The target was small ribosomal subunit protein uS11.

Target sequence: MAKTPTRARKRVKKQVADGMAHIHASFNNTIVTITDRQGNALSWATAGGSGFRGSRKSTPFAAQIAAERAAEAAKEYGLKNVEVFVNGPGPGRESSIRALNAAGFRVTNITDVTPIPHNGCRPPKKRRV

Starting minibinder sequence: GIEEAMDRLADAMARYQANEGDEEAAAAALEEMKEVADELGEMDNEEARRWYRIIRRFYDRNR

Folding the sequences together gives this model.
């Protein structure tokens, strides 16, 4: 007989149909955190915590894996609709959003909260002609 | 700045997950998450405050 380590307590099962995904996509790492609309974290994953180290943490693939892991754990809550808040221009930005969508969530909105690191980087090229 | 704090947060969050089943290591990781969140909450930066609220709520429910 297999024992089930958690079956003695059947709790949880709060149903959360609408939630938020918070993505921090830096050049170093990607964090994907899924919360309810009040900000209570339901699940999260990071590229570093998904088995990627060093330069591999900063890849689109590592971000995809992190997002998939966070999404799979969040599905236990019945999550269907997700509003995405993304920050950072890192390589995992698009991969993580795409992975959330592929996991079957309806992405209702994507809000890019990335501050522009520098503006005014315009070439003085009007003089060349 | 915020990028260094977020890197530390990511590392602490990863350690928390990796130490499922090791109560002492998970508690230490959770305390580090809280320490970084408190630093983020002191920044004059809206993203930092957002992450502060998320992590602080999690800490209060799971400490």
């Amino acid at each position: 007989m297999a024992k089930t380590p958690t079956r003695a307590r059947k709790r949880v099962k709060k149903q959360v149909a609408d939630g938020m995904a918070h993505i921090h996509a830096s050049f170093n790492n990607t964090i994907v955190t899924i919360t309810d609309r009040q900000g209570n974290a339901l699940s999260w994953a990071t590229a570093g915590g998904s088995g990627f180290r060093g330069s591999r943490k900063s890849t689109p693939f590592a971000a995809q894996i992190a997002a998939e892991r966070a999404a799979e754990a969040a599905k236990e809550y019945g999550l269907k609709n997700v509003e995405v808040f993304v920050n950072g221009p890192g390589p995992g930005r698009e991969s993580s959003i795409r992975a959330l969508n592929a996991a079957g969530f309806r992405v209702t909105n994507i809000t890019d909260v990335t501050p522009i690191p520098h503006n005014g980087c315009r070439p003085p090229k009007k003089r060349r002609v | 700045g915020i990028e260094e704090a977020m890197d530390r947060l990511a590392d602490a969050m990863a350690r928390y997950q990796a130490n499922e089943g090791d109560e002492e290591a998970a508690a230490a990781a959770l305390e580090e998450m809280k320490e970084v969140a408190d630093e983020l909450g002191e920044m004059d930066n809206e993203e930092a405050r957002r992450w502060y609220r998320i992590i602080r709520r999690f800490y209060d429910r799971n400490r």

Nothing was measured in the laboratory; every structure and outcome was a computational prediction.

## Mutant 1: Y16F

After Y16F, the binder showed parity in predicted affinity with the starting design, which remained the template. Both rings, in binder helix 1, lay against target Trp44, suggesting that the tyrosine hydroxyl was dispensable.

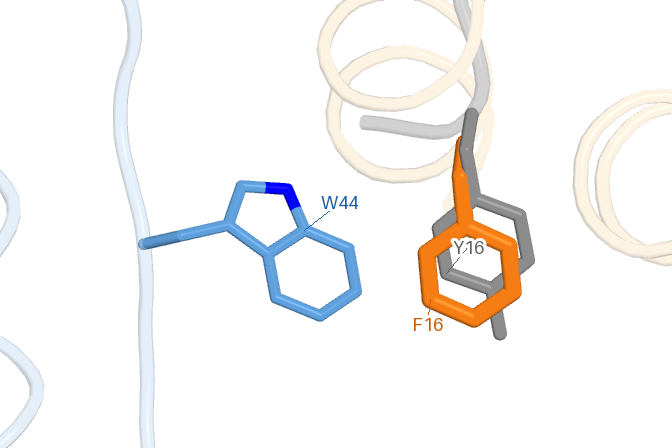
Y16F, with the old side chain in gray, the new one in orange and target Trp44 in blue. In every panel, a dashed line is a polar contact in that particular model; the text counts only contacts that most of the models share.

## Mutant 2: I54Q/R61Y

In this binder, I54Q/R61Y sharply reduced predicted binding and was discarded. In the template's helix 3, Ile54 rested against target His22, and Arg61 hydrogen-bonded to target Asn40. The mutant could not be placed reliably on the target. Losing a hydrophobic contact or a hydrogen bond may have mattered, but neither swap was tested alone.

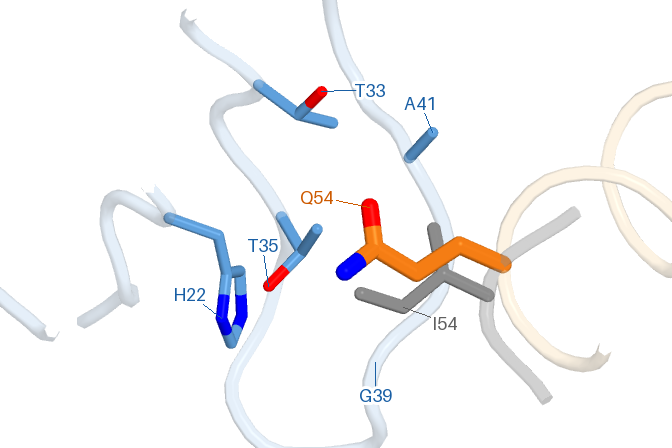
I54Q, shown with target His22, Thr33, Thr35, Gly39 and Ala41.

## Mutant 3: M13Y/F58L

When the binder carried M13Y/F58L, its computed affinity fell steeply, and the template was kept. Binder Met13 had contacted target Ile31 and Trp44, with a backbone hydrogen bond to the latter. Tyr13 touched both and reached target Thr46, but lacked that bond. Binder Leu58 still met Trp44, whereas binder Gln17 stopped packing against it. Together, the swaps may have disturbed the fit around this tryptophan.

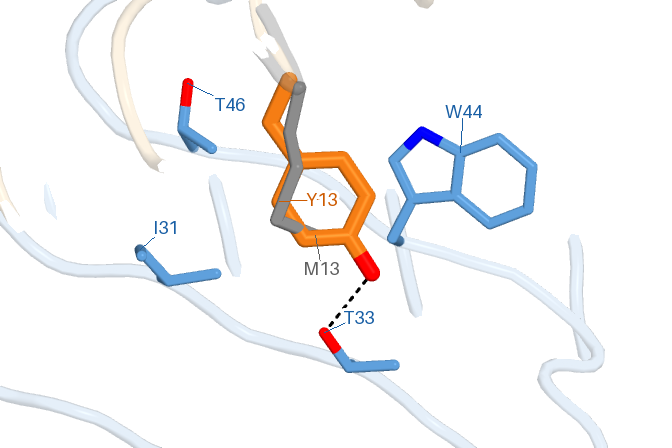
M13Y, shown with target Ile31, Thr33, Trp44 and Thr46.

## Mutant 4: D11E

In predicted binding, the D11E mutant was essentially unchanged, and it was not adopted. Asp11 in binder helix 1 only grazed target Lys57, and the longer glutamate found no lasting partner, consistent with a peripheral position.

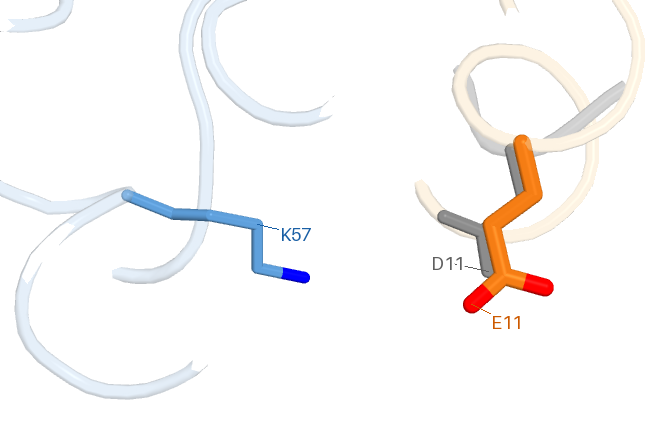
D11E, shown with target Lys57.

## Mutant 5: Q17L

Q17L left modelled binding about the same, so the template stood. Binder Gln17 had lain against target Trp44 and hydrogen-bonded to its backbone. Leucine preserved only the nonpolar contact, which was apparently sufficient.

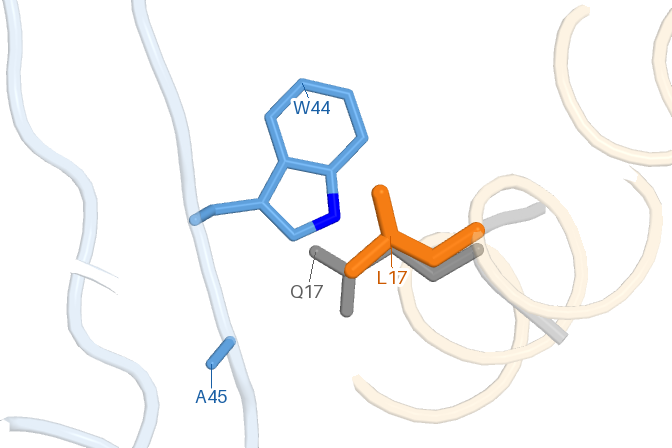
Q17L, shown with target Trp44 and Ala45.

## Mutant 6: A10N/R61S

After A10N/R61S, the binder showed a loss in predicted affinity, and the pair was dropped. Binder Ala10 had touched target Ile31; Asn10 kept this contact and added hydrogen bonds to target Asn29 and Thr46. However, binder Ser61 lacked arginine's bond to target Asn40, and binder Met13 lost its backbone bond to target Trp44. The new polar contacts evidently did not compensate, although each swap's share remained unresolved.

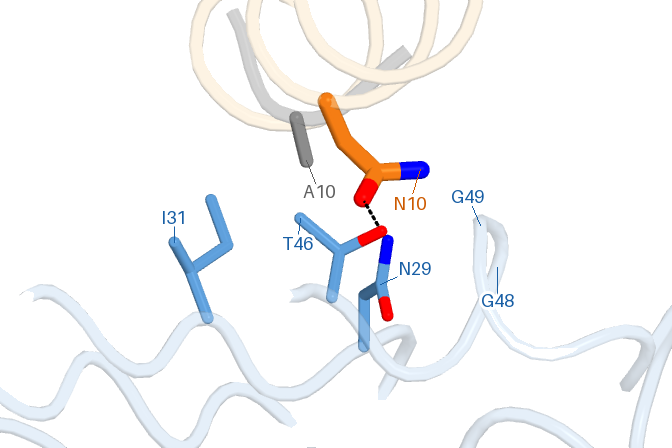
A10N, shown with target Asn29, Ile31, Thr46, Gly48 and Gly49.

## Mutant 7: A5P/M43I

In this binder, A5P/M43I boosted predicted binding, and the mutant became the template. Neither position 5 in helix 1 nor position 43 in a loop engaged the target consistently, before or after. Elsewhere, binder Ile54 gained contact with target Thr35, and binder Arg57 with target Gly39. The effect may have been indirect, through the seating of helix 3, and could not be assigned to either swap.

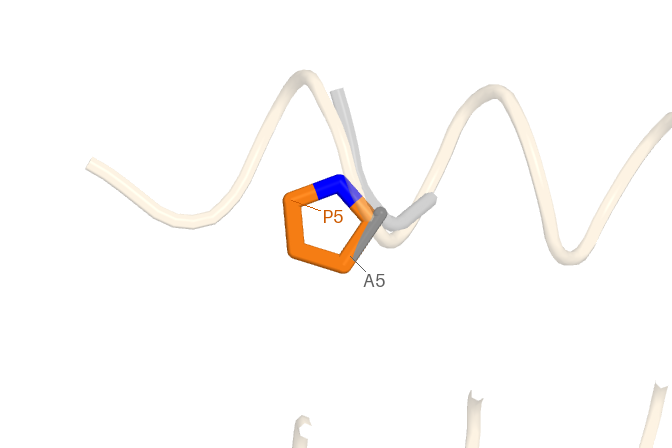
A5P, with no target residue near enough to be drawn.

## Mutant 8: Q17V/W51L

When the binder carried Q17V/W51L, its computed affinity held roughly steady, and neither swap was retained. Binder Val17 still touched target Trp44, without glutamine's hydrogen bond. In binder helix 3, Trp51 had covered target His22, His24, Ile31 and Thr33, whereas the smaller Leu51 made no persistent contact. The contacts did not explain why this loss was tolerated.

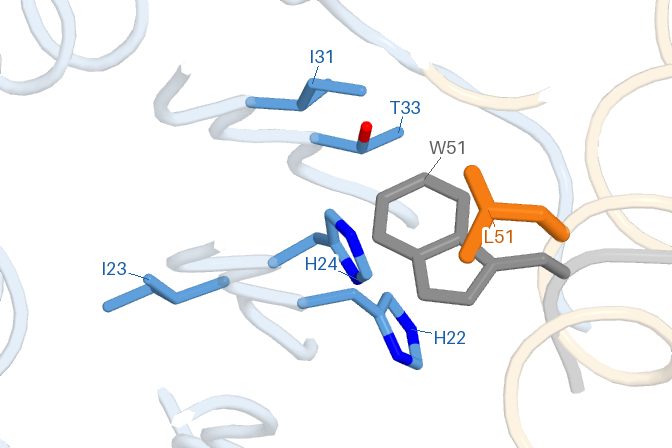
W51L, shown with target His22, Ile23, His24, Ile31 and Thr33.

## Mutant 9: I2P/D38E

I2P/D38E strengthened predicted binding, and both swaps entered the template. Neither binder position 2, near the amino terminus, nor position 38, in helix 2, held a target contact in either form. Binder Asp7 acquired a hydrogen bond to target Ser26, a possible contributor, but how either swap promoted it was unclear.

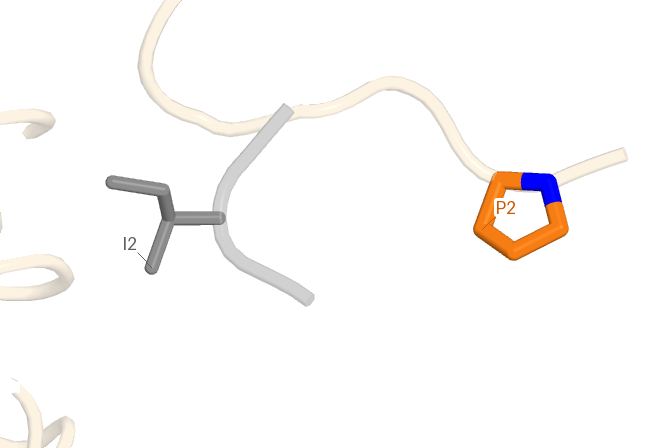
I2P, with the old binder overlaid on the new pose and no target residue near enough to be drawn.

## Mutant 10: I54G

In predicted binding, the I54G mutant was severely impaired and was set aside. Glycine removed the binder side chain that had rested against target His22, and no dependable arrangement of the complex emerged. Lost packing was a likely cause, perhaps compounded by glycine's tendency to destabilize helices.

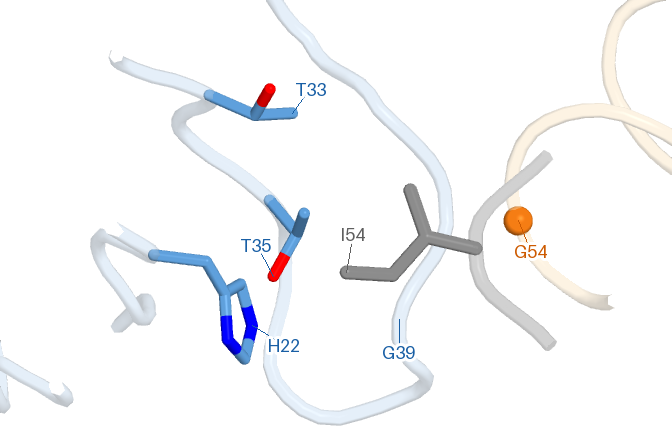
I54G, shown with target His22, Thr33, Thr35 and Gly39.

## Mutant 11: I54R

After I54R, the binder showed a large loss in modelled affinity, so Ile54 stayed. Arginine maintained contact with target His22 and even hydrogen-bonded to it. However, binder Arg50 parted from target His22 and Phe85, and binder Asp7 lost its bond to target Ser26. A long, charged side chain seemed to suit this site poorly compared with a compact hydrophobic one.

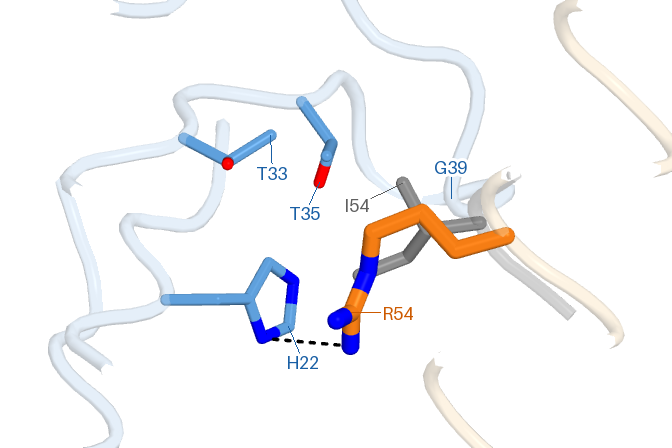
I54R, shown with target His22, Thr33, Thr35 and Gly39.

## Mutant 12: M13R/A18L

In this binder, M13R/A18L reduced predicted binding and was not kept. Binder Arg13 met target Trp44 and Thr46, but lacked methionine's contact with target Ile31 and its backbone bond to Trp44. Binder Leu18 reached target Gly49, where alanine had had no regular partner. The binder changed position, bringing its Leu9 onto target Ile31 and Trp44 while its Tyr16 and Gln17 left Trp44. This rearrangement of helix 1 probably cost more than it gained.

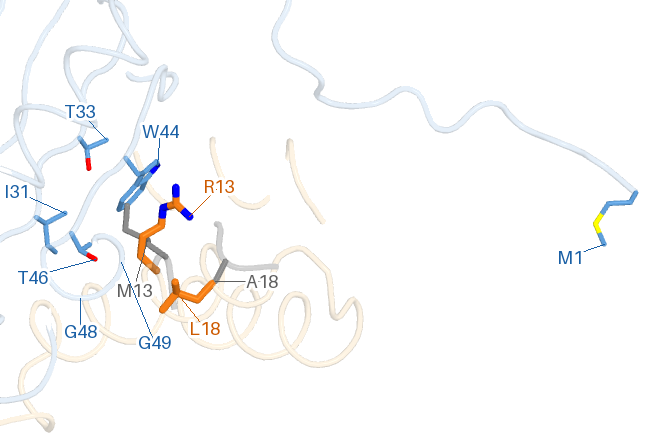
M13R/A18L, shown with target residues including Ile31, Trp44, Thr46 and Gly49.

## Mutant 13: A14I/N45Y

When the binder carried A14I/N45Y, its computed affinity fell sharply, leaving the template in place. Binder Ala14 had only brushed target Thr46 and Gly49, whereas Ile14 sat against target Gly48 and Gly49. In the binder loop, Tyr45 lost asparagine's marginal contact with target Pro115, and nearby binder Glu47 lost its hydrogen bond to target His24. Crowding at position 14 or disturbance of the loop could have been responsible.

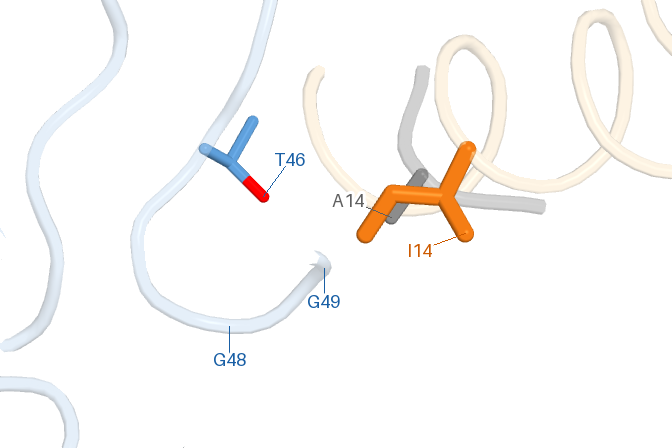
A14I, shown with target Thr46, Gly48 and Gly49.

## Mutant 14: E47W

In predicted binding, the E47W mutant was about unchanged and was not carried forward. Glu47 in binder helix 3 had hydrogen-bonded to target His24 and Asn87. Tryptophan instead lay across both and extended to target Val113, Thr114 and Pro115. Binder Trp51 gained contact with target Ile23 and a hydrogen bond to Asn87, while binder Arg50 left target His22. Broader packing and the replacement bond may have offset the losses.

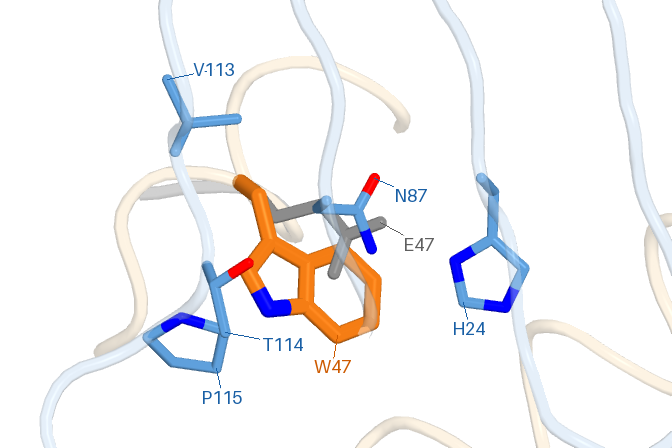
E47W, shown with target His24, Asn87, Val113, Thr114 and Pro115.

## Mutant 15: A14V/M33R

A14V/M33R greatly weakened predicted binding and was rejected. In the template, Ala14 skimmed target Thr46 and Gly49, and Met33 in helix 2 leaned on target Trp44. The mutant's placement was too uncertain for contacts to be assigned. Branching at position 14 and a charge beside the target tryptophan were both plausible liabilities.

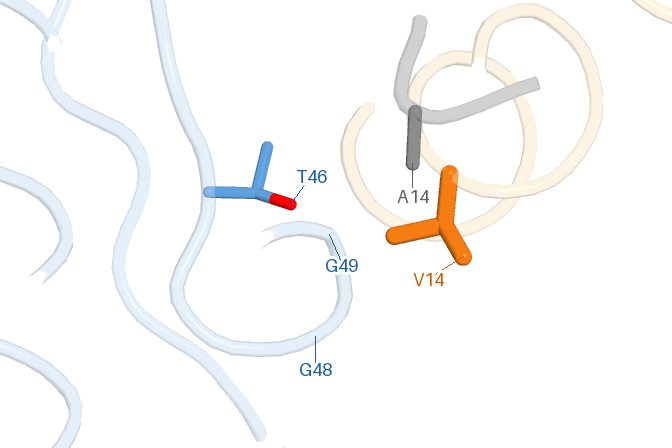
A14V, shown with target Thr46, Gly48 and Gly49.

## Mutant 16: W51Y

After W51Y, the binder showed a gain in predicted affinity and became the template. Binder Tyr51 gave up tryptophan's contacts with target His24 and Ile31, but stayed against target His22 and Thr33, hydrogen-bonding to the His22 backbone and to Thr33. The binder resettled, with its Glu46, Glu47 and Ile54 newly packed against target Val113, His24 and Gly39, respectively. Binder Asp7, Met13 and Arg50 lost their respective links to target Ser26, Ile31 and His22. A smaller ring bearing a hydroxyl appeared to suit this partly polar strand surface.

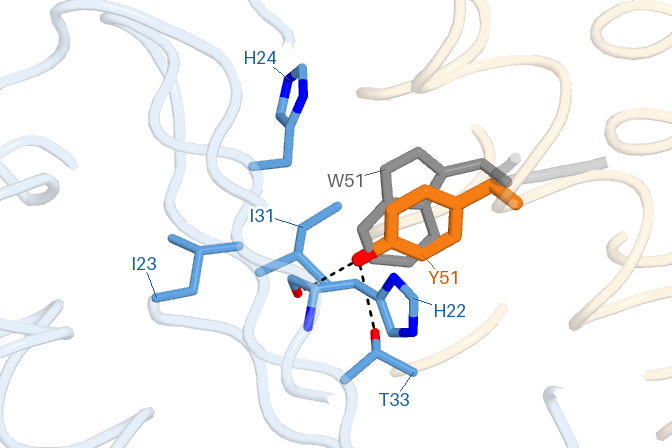
W51Y, shown with target His22, Ile23, His24, Ile31 and Thr33.

## Mutant 17: E47L

In this binder, E47L drastically reduced predicted binding, so Glu47 was retained. Leucine still touched target His24 and Asn87 but could not reproduce glutamate's hydrogen bonds. Unlike the tolerated tryptophan, it brought neither wider packing nor a substitute bond to Asn87. This may explain the difference, although the two swaps were made on different templates.

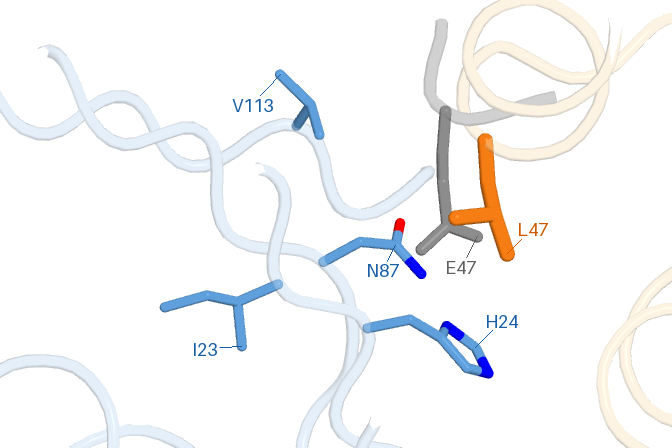
E47L, shown with target Ile23, His24, Asn87 and Val113.

## Final design and target preferences

Mutant 16 was the best design overall. It carried I2P/A5P/D38E/M43I/W51Y and was predicted to bind far better than the starting design, with a confidently modelled interface.

Final sequence: GPEEPMDRLADAMARYQANEGDEEAAAAALEEMKEVAEELGEIDNEEARRYYRIIRRFYDRNR

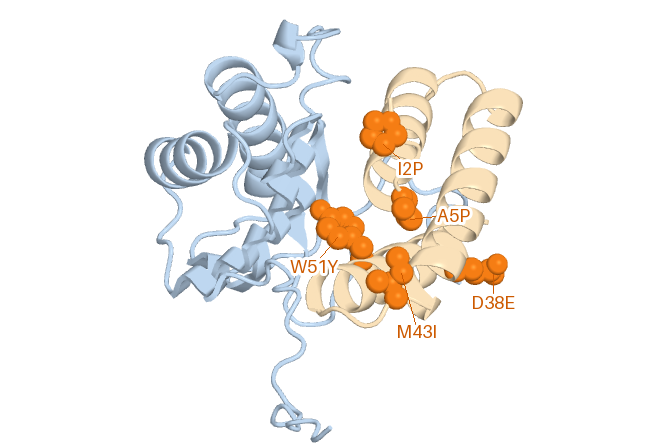
The final complex, with the target in pale blue, the binder in pale orange and side chains differing from the start as orange spheres.

The predictions favored a binder that surrounded target Trp44 with largely nonpolar side chains, here Met13, Tyr16, Met33 and Phe58, alongside Gln17. Binder position 16 also accepted phenylalanine, and position 17 leucine. Binder Met6, Asp7 and Ala10 extended the interface to target His24, Asn28 and Ile31, respectively.

On binder helix 3, single swaps pointed to a compact hydrophobic residue at position 54 against target His22, and to tyrosine at position 51, bonded to target His22 and Thr33. Position 47 favored glutamate bonded to target His24 and Asn87, although tryptophan matched it on an earlier template. Paired swaps outside the interface also improved predicted binding, for uncertain reasons.

The predictions most clearly disfavored glycine or arginine at binder position 54 and leucine at position 47. Evidence from paired swaps alone also argued for caution with larger residues at positions 10 and 14, and with replacing Met13 or Met33. Extra contacts did not reliably raise predicted affinity, since several mutants gained them while disrupting existing ones.